# Minibinder variants against succinate dehydrogenase

The target is succinate dehydrogenase from an unclassified Limnohabitans, possibly a single domain of it.

Target sequence: MIKLQHNRDQVSSTQDPQSDLLHFLREQCSDASVRFGCGSGHCGACTVLIDGQAQNACTTPVWAGEGKHIQTAKGLPEDEVGRIVLAAFVEEQAAQCAYCISGILVRITGLLKNQPNASVAEIKDSLSRHLCRCGAHARIMRAVLLAQKNIQHVTTLP

Starting binder sequence: PSIEEIYEIKREIMRLIDKYMKENPEVYRKLNKILWEYFGYEEEYIDEESYEEMRRELERVKEEI

All structures and outcomes here were computed by prediction, and none has been confirmed by experiment.

1. M21W, P25F and W36Y, made together in the starting design, were predicted to be very harmful. The variant could not be placed on the target with confidence and was dropped. Originally, M21 in the binder's first helix lay against the target's L131, and P25 in the second helix against the target's H42. W36, further along that helix, nestled among the target's I104, L127, S128, H137 and I140 and hydrogen-bonded to the backbone of L127 and H130. Tyrosine may have been unable to reproduce that fit, but the bulky rings added at 21 and 25 could also have been responsible.

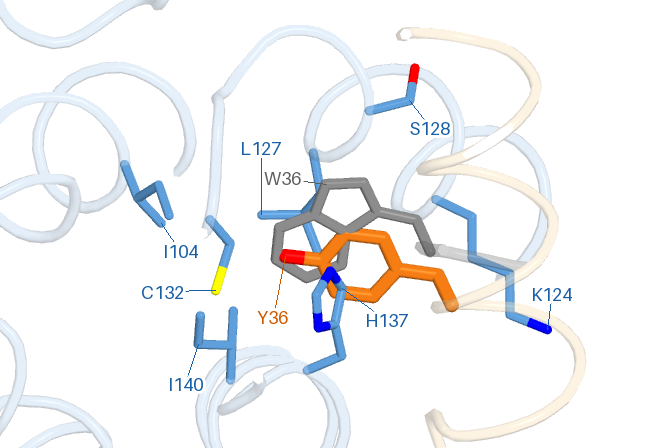
W36Y near the target's I104, L127, H137 and I140, with the old side chain in gray, the new one in orange and target residues in blue. Throughout, dashed lines are the polar contacts of just the one model drawn; the text counts only contacts that most of the models share.

2. With I17W, G40L and E43Y, predicted binding was far weaker than for the starting design. No reliable binding arrangement emerged, and the mutations were discarded. I17, in the first helix, had rested on the target's L131. G40 and E43, in the loop after the binder's second helix, had only grazed the target around A138. Each mutation added bulk, so crowding was a possible cause, as was the loss of a flexible glycine from the loop.

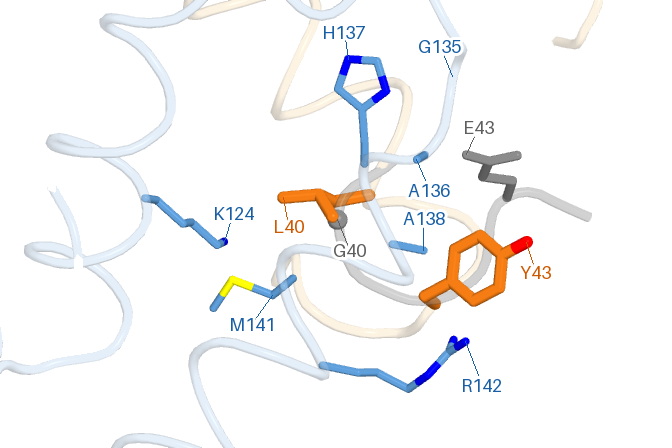
G40L and E43Y beside the target's G135, H137, A138 and M141.

3. The combination of M21Y, P25Y and W36N made a much poorer predicted binder, again without a dependable model of the complex. The binder's contacts with the target's L131, H42 and the pocket around L127 and I140 had involved these very positions. Asparagine can form hydrogen bonds, but it is too small and polar to replace the broad ring of tryptophan. Since positions 21 and 25 changed too, as in variant 1, the role of W36 was not isolated. The starting design remained the best design so far.

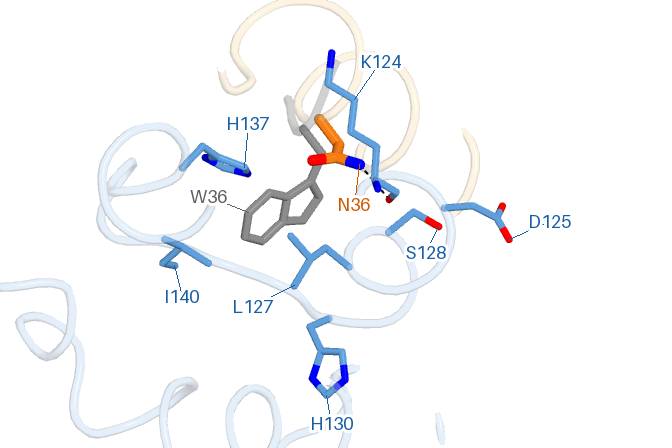
W36N with the target's L127, S128, H130, H137 and I140.

4. F39A was predicted to improve binding. F39, in the loop following the binder's second helix, had leaned on the target's H137 and made a backbone-to-backbone hydrogen bond with A138. Alanine still touched H137, although that bond disappeared, as did one from the binder's K10 to the backbone of the target's G135. The binder's Y41, previously against the target's K124, now lay on M141, R142 and L145, and its backbone hydrogen-bonded to R142. Removing the ring probably let the loop settle differently along this target helix. F39A was carried forward, and this variant became the best design so far.

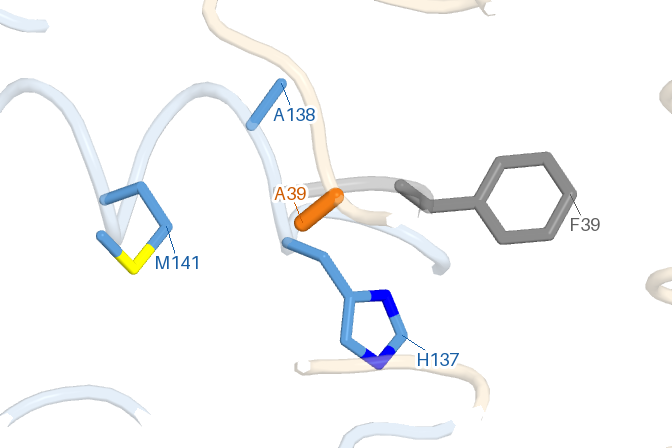
F39A next to the target's H137, A138 and M141.

5. K22E, Y28A and A39F together were predicted to impair binding severely, and were not kept. Position 22, in the loop between the binder's first two helices, had no lasting contact as either lysine or glutamate. Y28, in the second helix, had rested against the target's H42 and hydrogen-bonded to its backbone, whereas alanine made no stable contact. The restored F39 only brushed the target's H137 and A138. Losing the tyrosine and reversing the earlier helpful mutation could both have contributed.

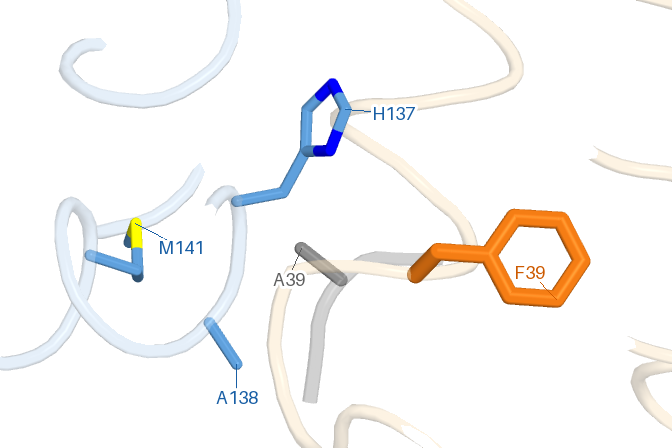
A39F by the target's H137, A138 and M141.

6. M14E gave weaker predicted binding than the best design so far and was rejected. From the first helix, M14 had lain across the target's L131 and R133. Glutamate might seem a natural partner for arginine, but it formed no persistent contact, and the binder's Y41 also left the target's M141 and L145. The position appeared to need nonpolar surface against the target loop more than a negative charge, perhaps because the binder's D18 already supplied a salt bridge to R133.

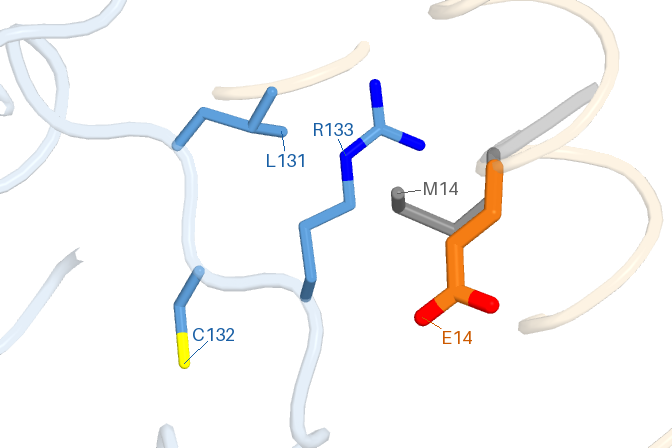
M14E facing the target's L131, C132 and R133.

7. M14F was predicted to be harmless, with no clear gain. Phenylalanine kept the contact with the target's R133 and traded L131 for C132. Set beside M14E, this suggested that a sizeable hydrophobic side chain suited the position and that its exact shape mattered less. The best design so far kept its methionine.

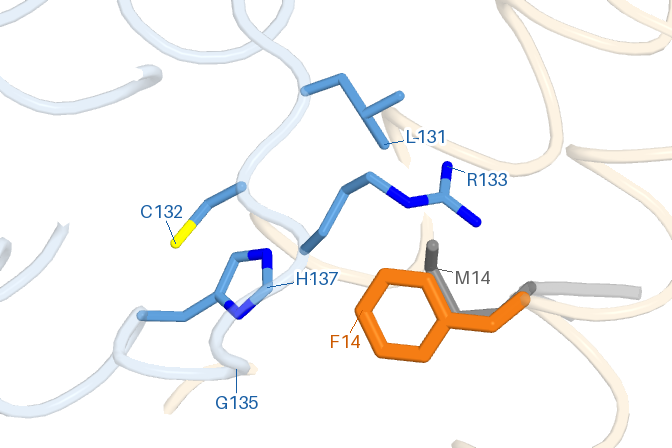
M14F with the target's L131, C132, R133 and G135.

8. K33R, L35R and E37L, all in the second helix, made a poorer predicted binder. R33 touched the target's S128 as lysine had, and added a salt bridge to D125. R35 stayed against the target's H137 and gained a hydrogen bond to the backbone of C132. L37 preserved the backbone hydrogen bond to the target's K124. Elsewhere, the binder's N32 reached the target's L131 and its E43 paired with R142, while Y41 lost M141 and L145. The contacts did not readily explain the decline, though an arginine at 35 may have been costly to shield from water. None of the mutations was retained.

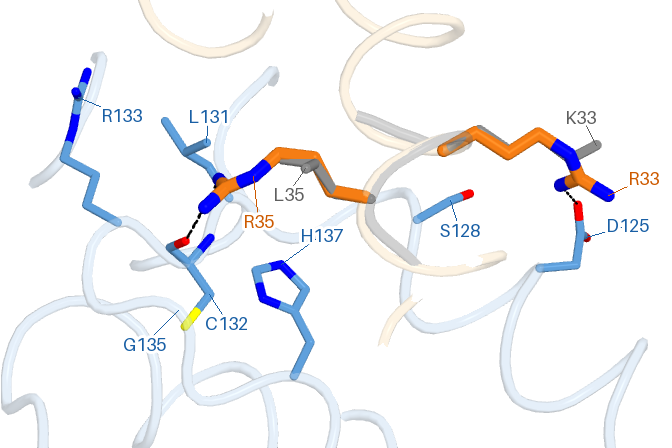
L35R and K33R with the target's D125, S128, C132 and H137.

9. For D18P, K22R and L35E, the predicted effect was strongly harmful, so they were set aside. Proline removed the salt bridge between the binder's D18 and the target's R133, and it could also have distorted the first helix, since it lacks a backbone amide hydrogen. R22 stayed out of regular contact. E35 still met the target's H137, but put a charge where leucine had been. The binder's E43 gained contacts with the target's A138 and R142 as Y41 withdrew from M141 and L145. The proline was a plausible culprit, but was not tested alone.

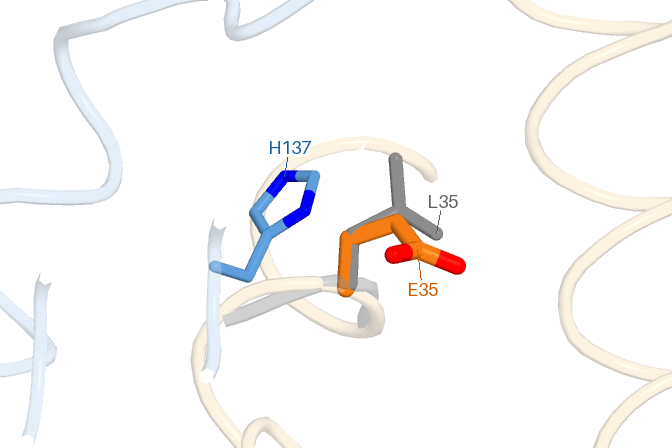
L35E beside the target's H137.

10. Predicted binding fell sharply with M14S, M21A and Y41M, which were not carried forward. The smaller serine and alanine no longer covered the target's L131, and serine also lost R133. In the binder's loop, M41 kept neither tyrosine's contacts with the target's M141, R142 and L145 nor the backbone hydrogen bond to R142. A new salt bridge from the binder's E43 to the target's R142 did not compensate. Two separate parts of the interface were stripped at once, so their shares of the loss were unclear.

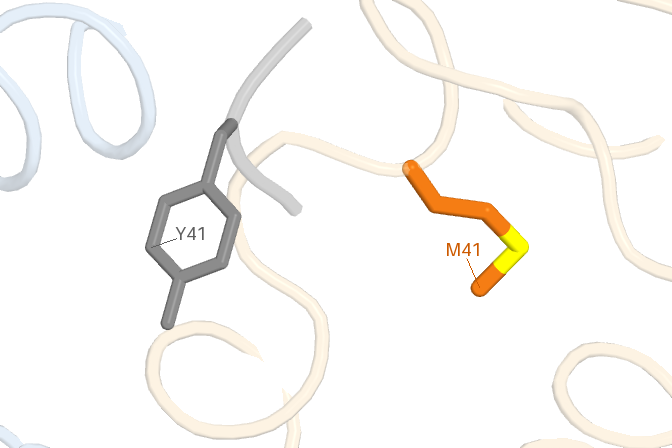
Y41M, with the old binder laid onto the new pose and no target residue close enough to be drawn.

11. Y28I alone was predicted to be very harmful and was discarded. Isoleucine lost both the contact with the target's H42 and the hydrogen bond to its backbone, and touched L131 instead. The binder's N32 also met the target's L131 and its E43 bridged to R142, while Y41 came away from M141 and L145. A short, branched side chain without a hydroxyl apparently could not do the job of tyrosine at this target loop.

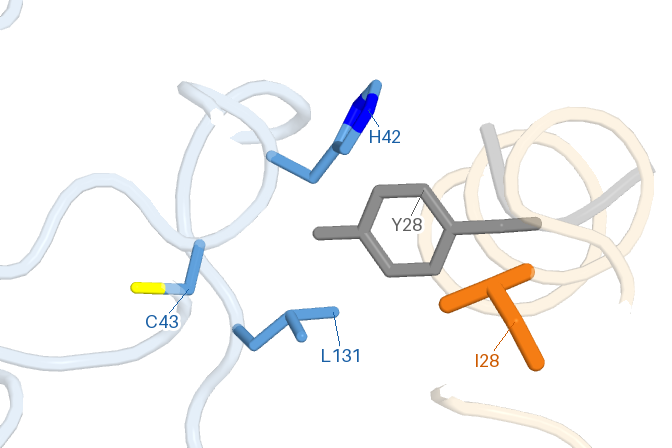
Y28I near the target's H42, C43 and L131.

12. Y41D left predicted binding about unchanged. Aspartate gave up the side-chain contacts with the target's M141, R142 and L145, but the backbone hydrogen bond to R142 survived. The aromatic ring therefore seemed dispensable, and the course of the binder's loop may have mattered more. This also cautioned against blaming the loss of Y41 packing for the declines in other variants. The best design so far retained Y41.

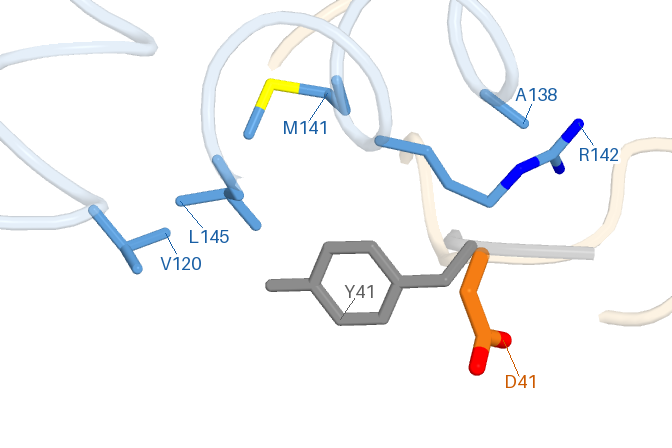
Y41D alongside the target's A138, M141, R142 and L145.

13. The variant carrying W36P, Y41L and E43M was a far poorer predicted binder. Its position on the target was too uncertain to read contacts from, and it was dropped. Proline took away the ring that had filled the pocket by the target's I104, L127 and I140, and probably disrupted the end of the second helix. E43M removed the charge that had paired with the target's R139, and Y41L changed the side chain lying over M141 and L145. Given the tolerance of Y41D, W36P was a likelier cause than Y41L.

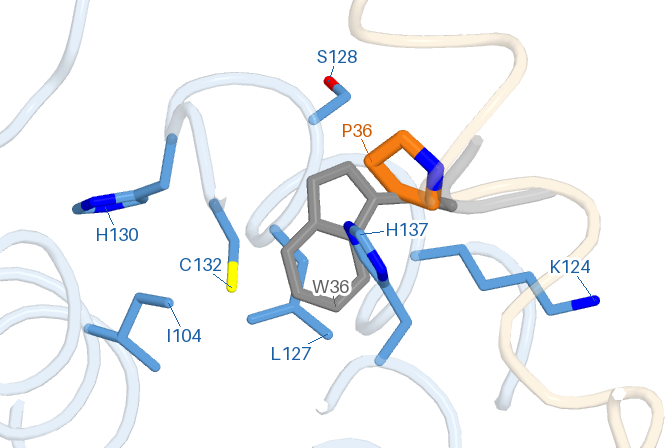
W36P with the target's I104, L127, S128, H130 and H137.

14. I13L, A39F and R56E were predicted to impair binding greatly and were not adopted. Position 13 in the first helix and position 56 in the third had no consistent target contact before or after. With F39 back, its backbone hydrogen bond to the target's A138 returned, as did the bond from the binder's K10 to the target's G135, and Y41 left M141 and L145. This resembled the starting arrangement. New contacts from the binder's M21 to the target's C38, and from the backbone of its E42 to R142, did not offset the loss. Reversing F39A probably contributed, though the other mutations might have affected the binder's own fold.

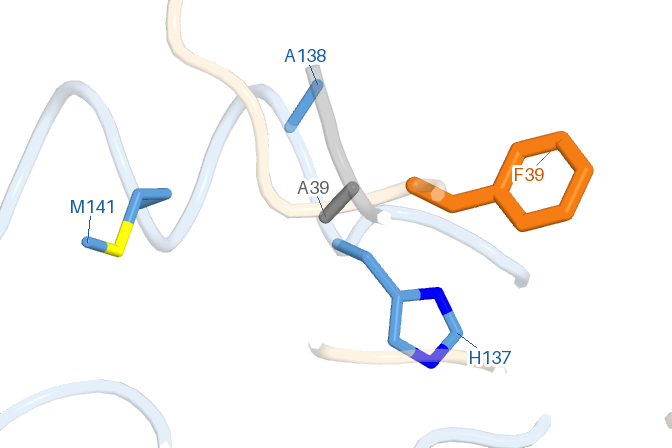
A39F with the target's H137, A138 and M141.

15. With Y28M, predicted binding was weaker, and tyrosine was kept. Methionine was long enough to reach the target's H42 and also touched L131, but could not make the hydrogen bond to the H42 backbone. The binder's N32 and E43 gained contact with the target's L131 and A138 respectively, and Y41 lost M141. Nonpolar contact with H42 seemed to replace only part of what tyrosine provided.

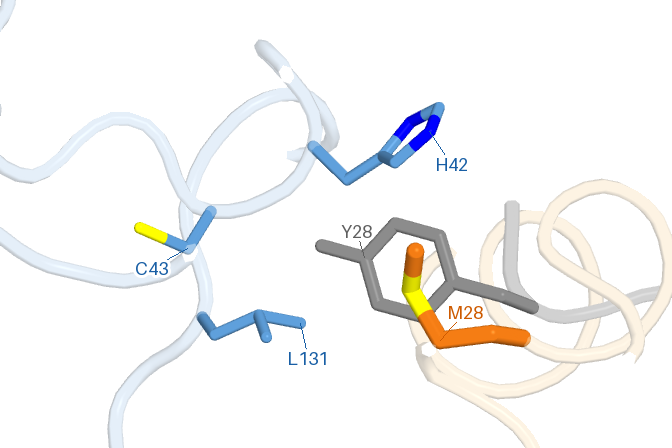
Y28M by the target's H42, C43 and L131.

16. Y28W was predicted to be strongly harmful and was rejected. The larger ring spread over the target's H42, C43 and L131, yet the hydrogen bond to the H42 backbone was gone. The binder's R29 bonded to the target's H42 instead, its M14 reached G135, and its E43 paired with R142, while Y41 lost M141 and L145. These shifts across the interface suggested that the binder had moved to accommodate the ring, at a cost the added contacts did not repay.

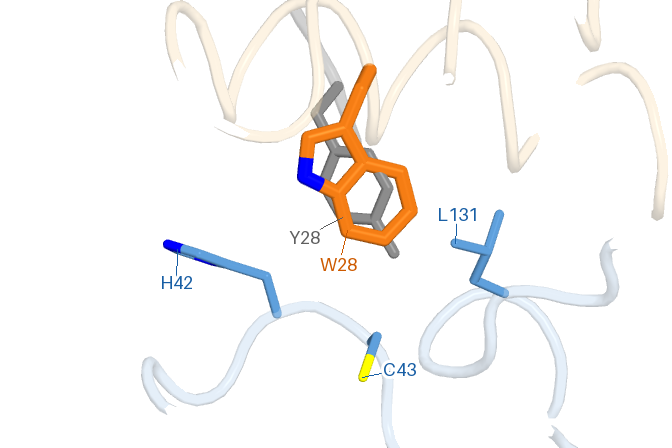
W28 from the Y28W mutation, with the target's H42, C43 and L131.

17. Y28A, this time on its own, made a poorer predicted binder and was not retained. Alanine lost hold of the target's H42 entirely. The binder's N32 gained contact with the target's L131, and its M14 lost R133. The decline was smaller than with isoleucine or tryptophan, so an empty space may have been easier to tolerate than an ill-fitting side chain. All four replacements of Y28 lacked the hydrogen bond to the H42 backbone, which pointed to that bond as a reason tyrosine was preferred.

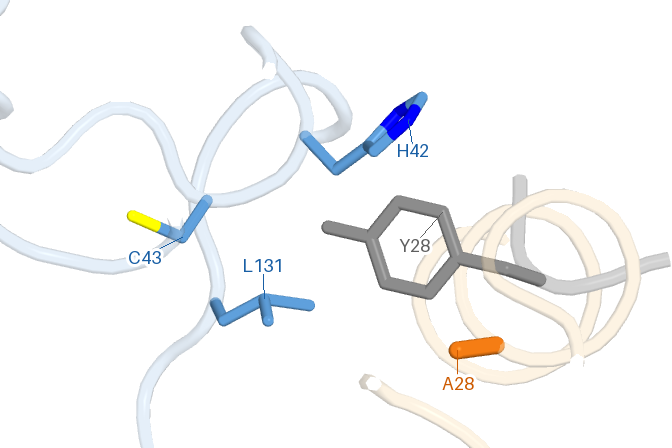
Y28A opposite the target's H42, C43 and L131.

18. M21L, K22H and G40T together were predicted to be helpful. Leucine replaced methionine's contact with the target's L131 by glancing contacts with C38, H42, L131 and R133. H22 rested on the target's C38, giving this loop position a contact that lysine had lacked. T40, like glycine, only skimmed the target's A138 and M141. The binder's Y28 now also touched the target's L131, its E43 met A138, and its A39 exchanged H137 for a backbone hydrogen bond to K124. The gain could have come from H22 or from a small reseating of the binder, and no mutation could be credited alone. All three were carried forward.

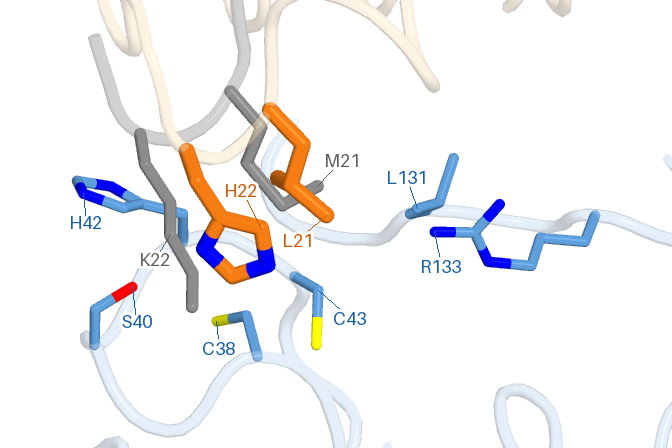
M21L and K22H with the target's C38, H42, L131 and R133.

Variant 18 was the best design overall. It differed from the start by M21L, K22H, F39A and G40T, and was a far better predicted binder, with a confidently modelled interface.

Final binder sequence: PSIEEIYEIKREIMRLIDKYLHENPEVYRKLNKILWEYATYEEEYIDEESYEEMRRELERVKEEI

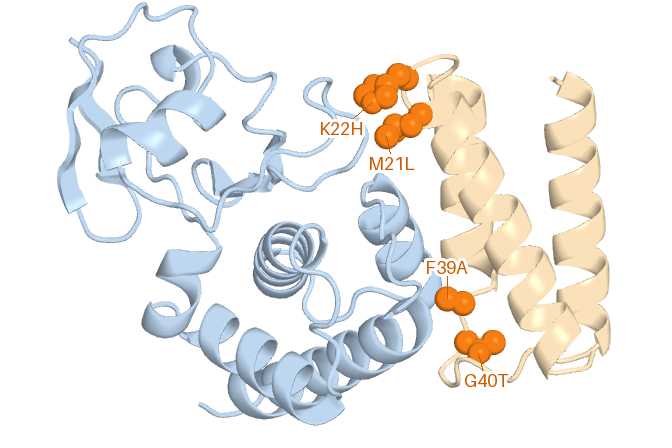
The whole final complex, with the target in pale blue, the binder in pale orange and the side chains that differ from the start as orange spheres.

The predictions favored a binder anchored by two aromatic residues on its second helix. Tyrosine at 28 lay against the target's H42 and bonded to its backbone, and smaller, larger and purely nonpolar substitutes all weakened predicted binding. Tryptophan at 36 filled the pocket formed by the target's I104, L127, S128, H137 and I140 and bonded to the backbone of L127 and H130. Every variant without it lost a reliable modelled complex, although each had other mutations too. Around these anchors, the binder's N32 bonded to the backbone of the target's S128 and H130, and its L35 covered H137.

On the first helix, the predictions favored methionine or phenylalanine at 14 and a nonpolar I17 against the target's L131 to R133 loop, with D18 pairing with R133. Leucine at 21 and histidine at 22, near the target's C38, were favored as a set with threonine at 40. In the loop after the second helix, alanine was preferred to phenylalanine at 39. Position 41 accepted tyrosine or aspartate, both with a backbone bond to the target's R142, and the binder's E43 paired with R139.

The predictions argued most directly against replacing Y28 or putting glutamate at 14. On the weaker evidence of combined mutations, they also disfavored proline in the contacting helices, charge at 35, and large aromatic rings at 17, 21 and 25.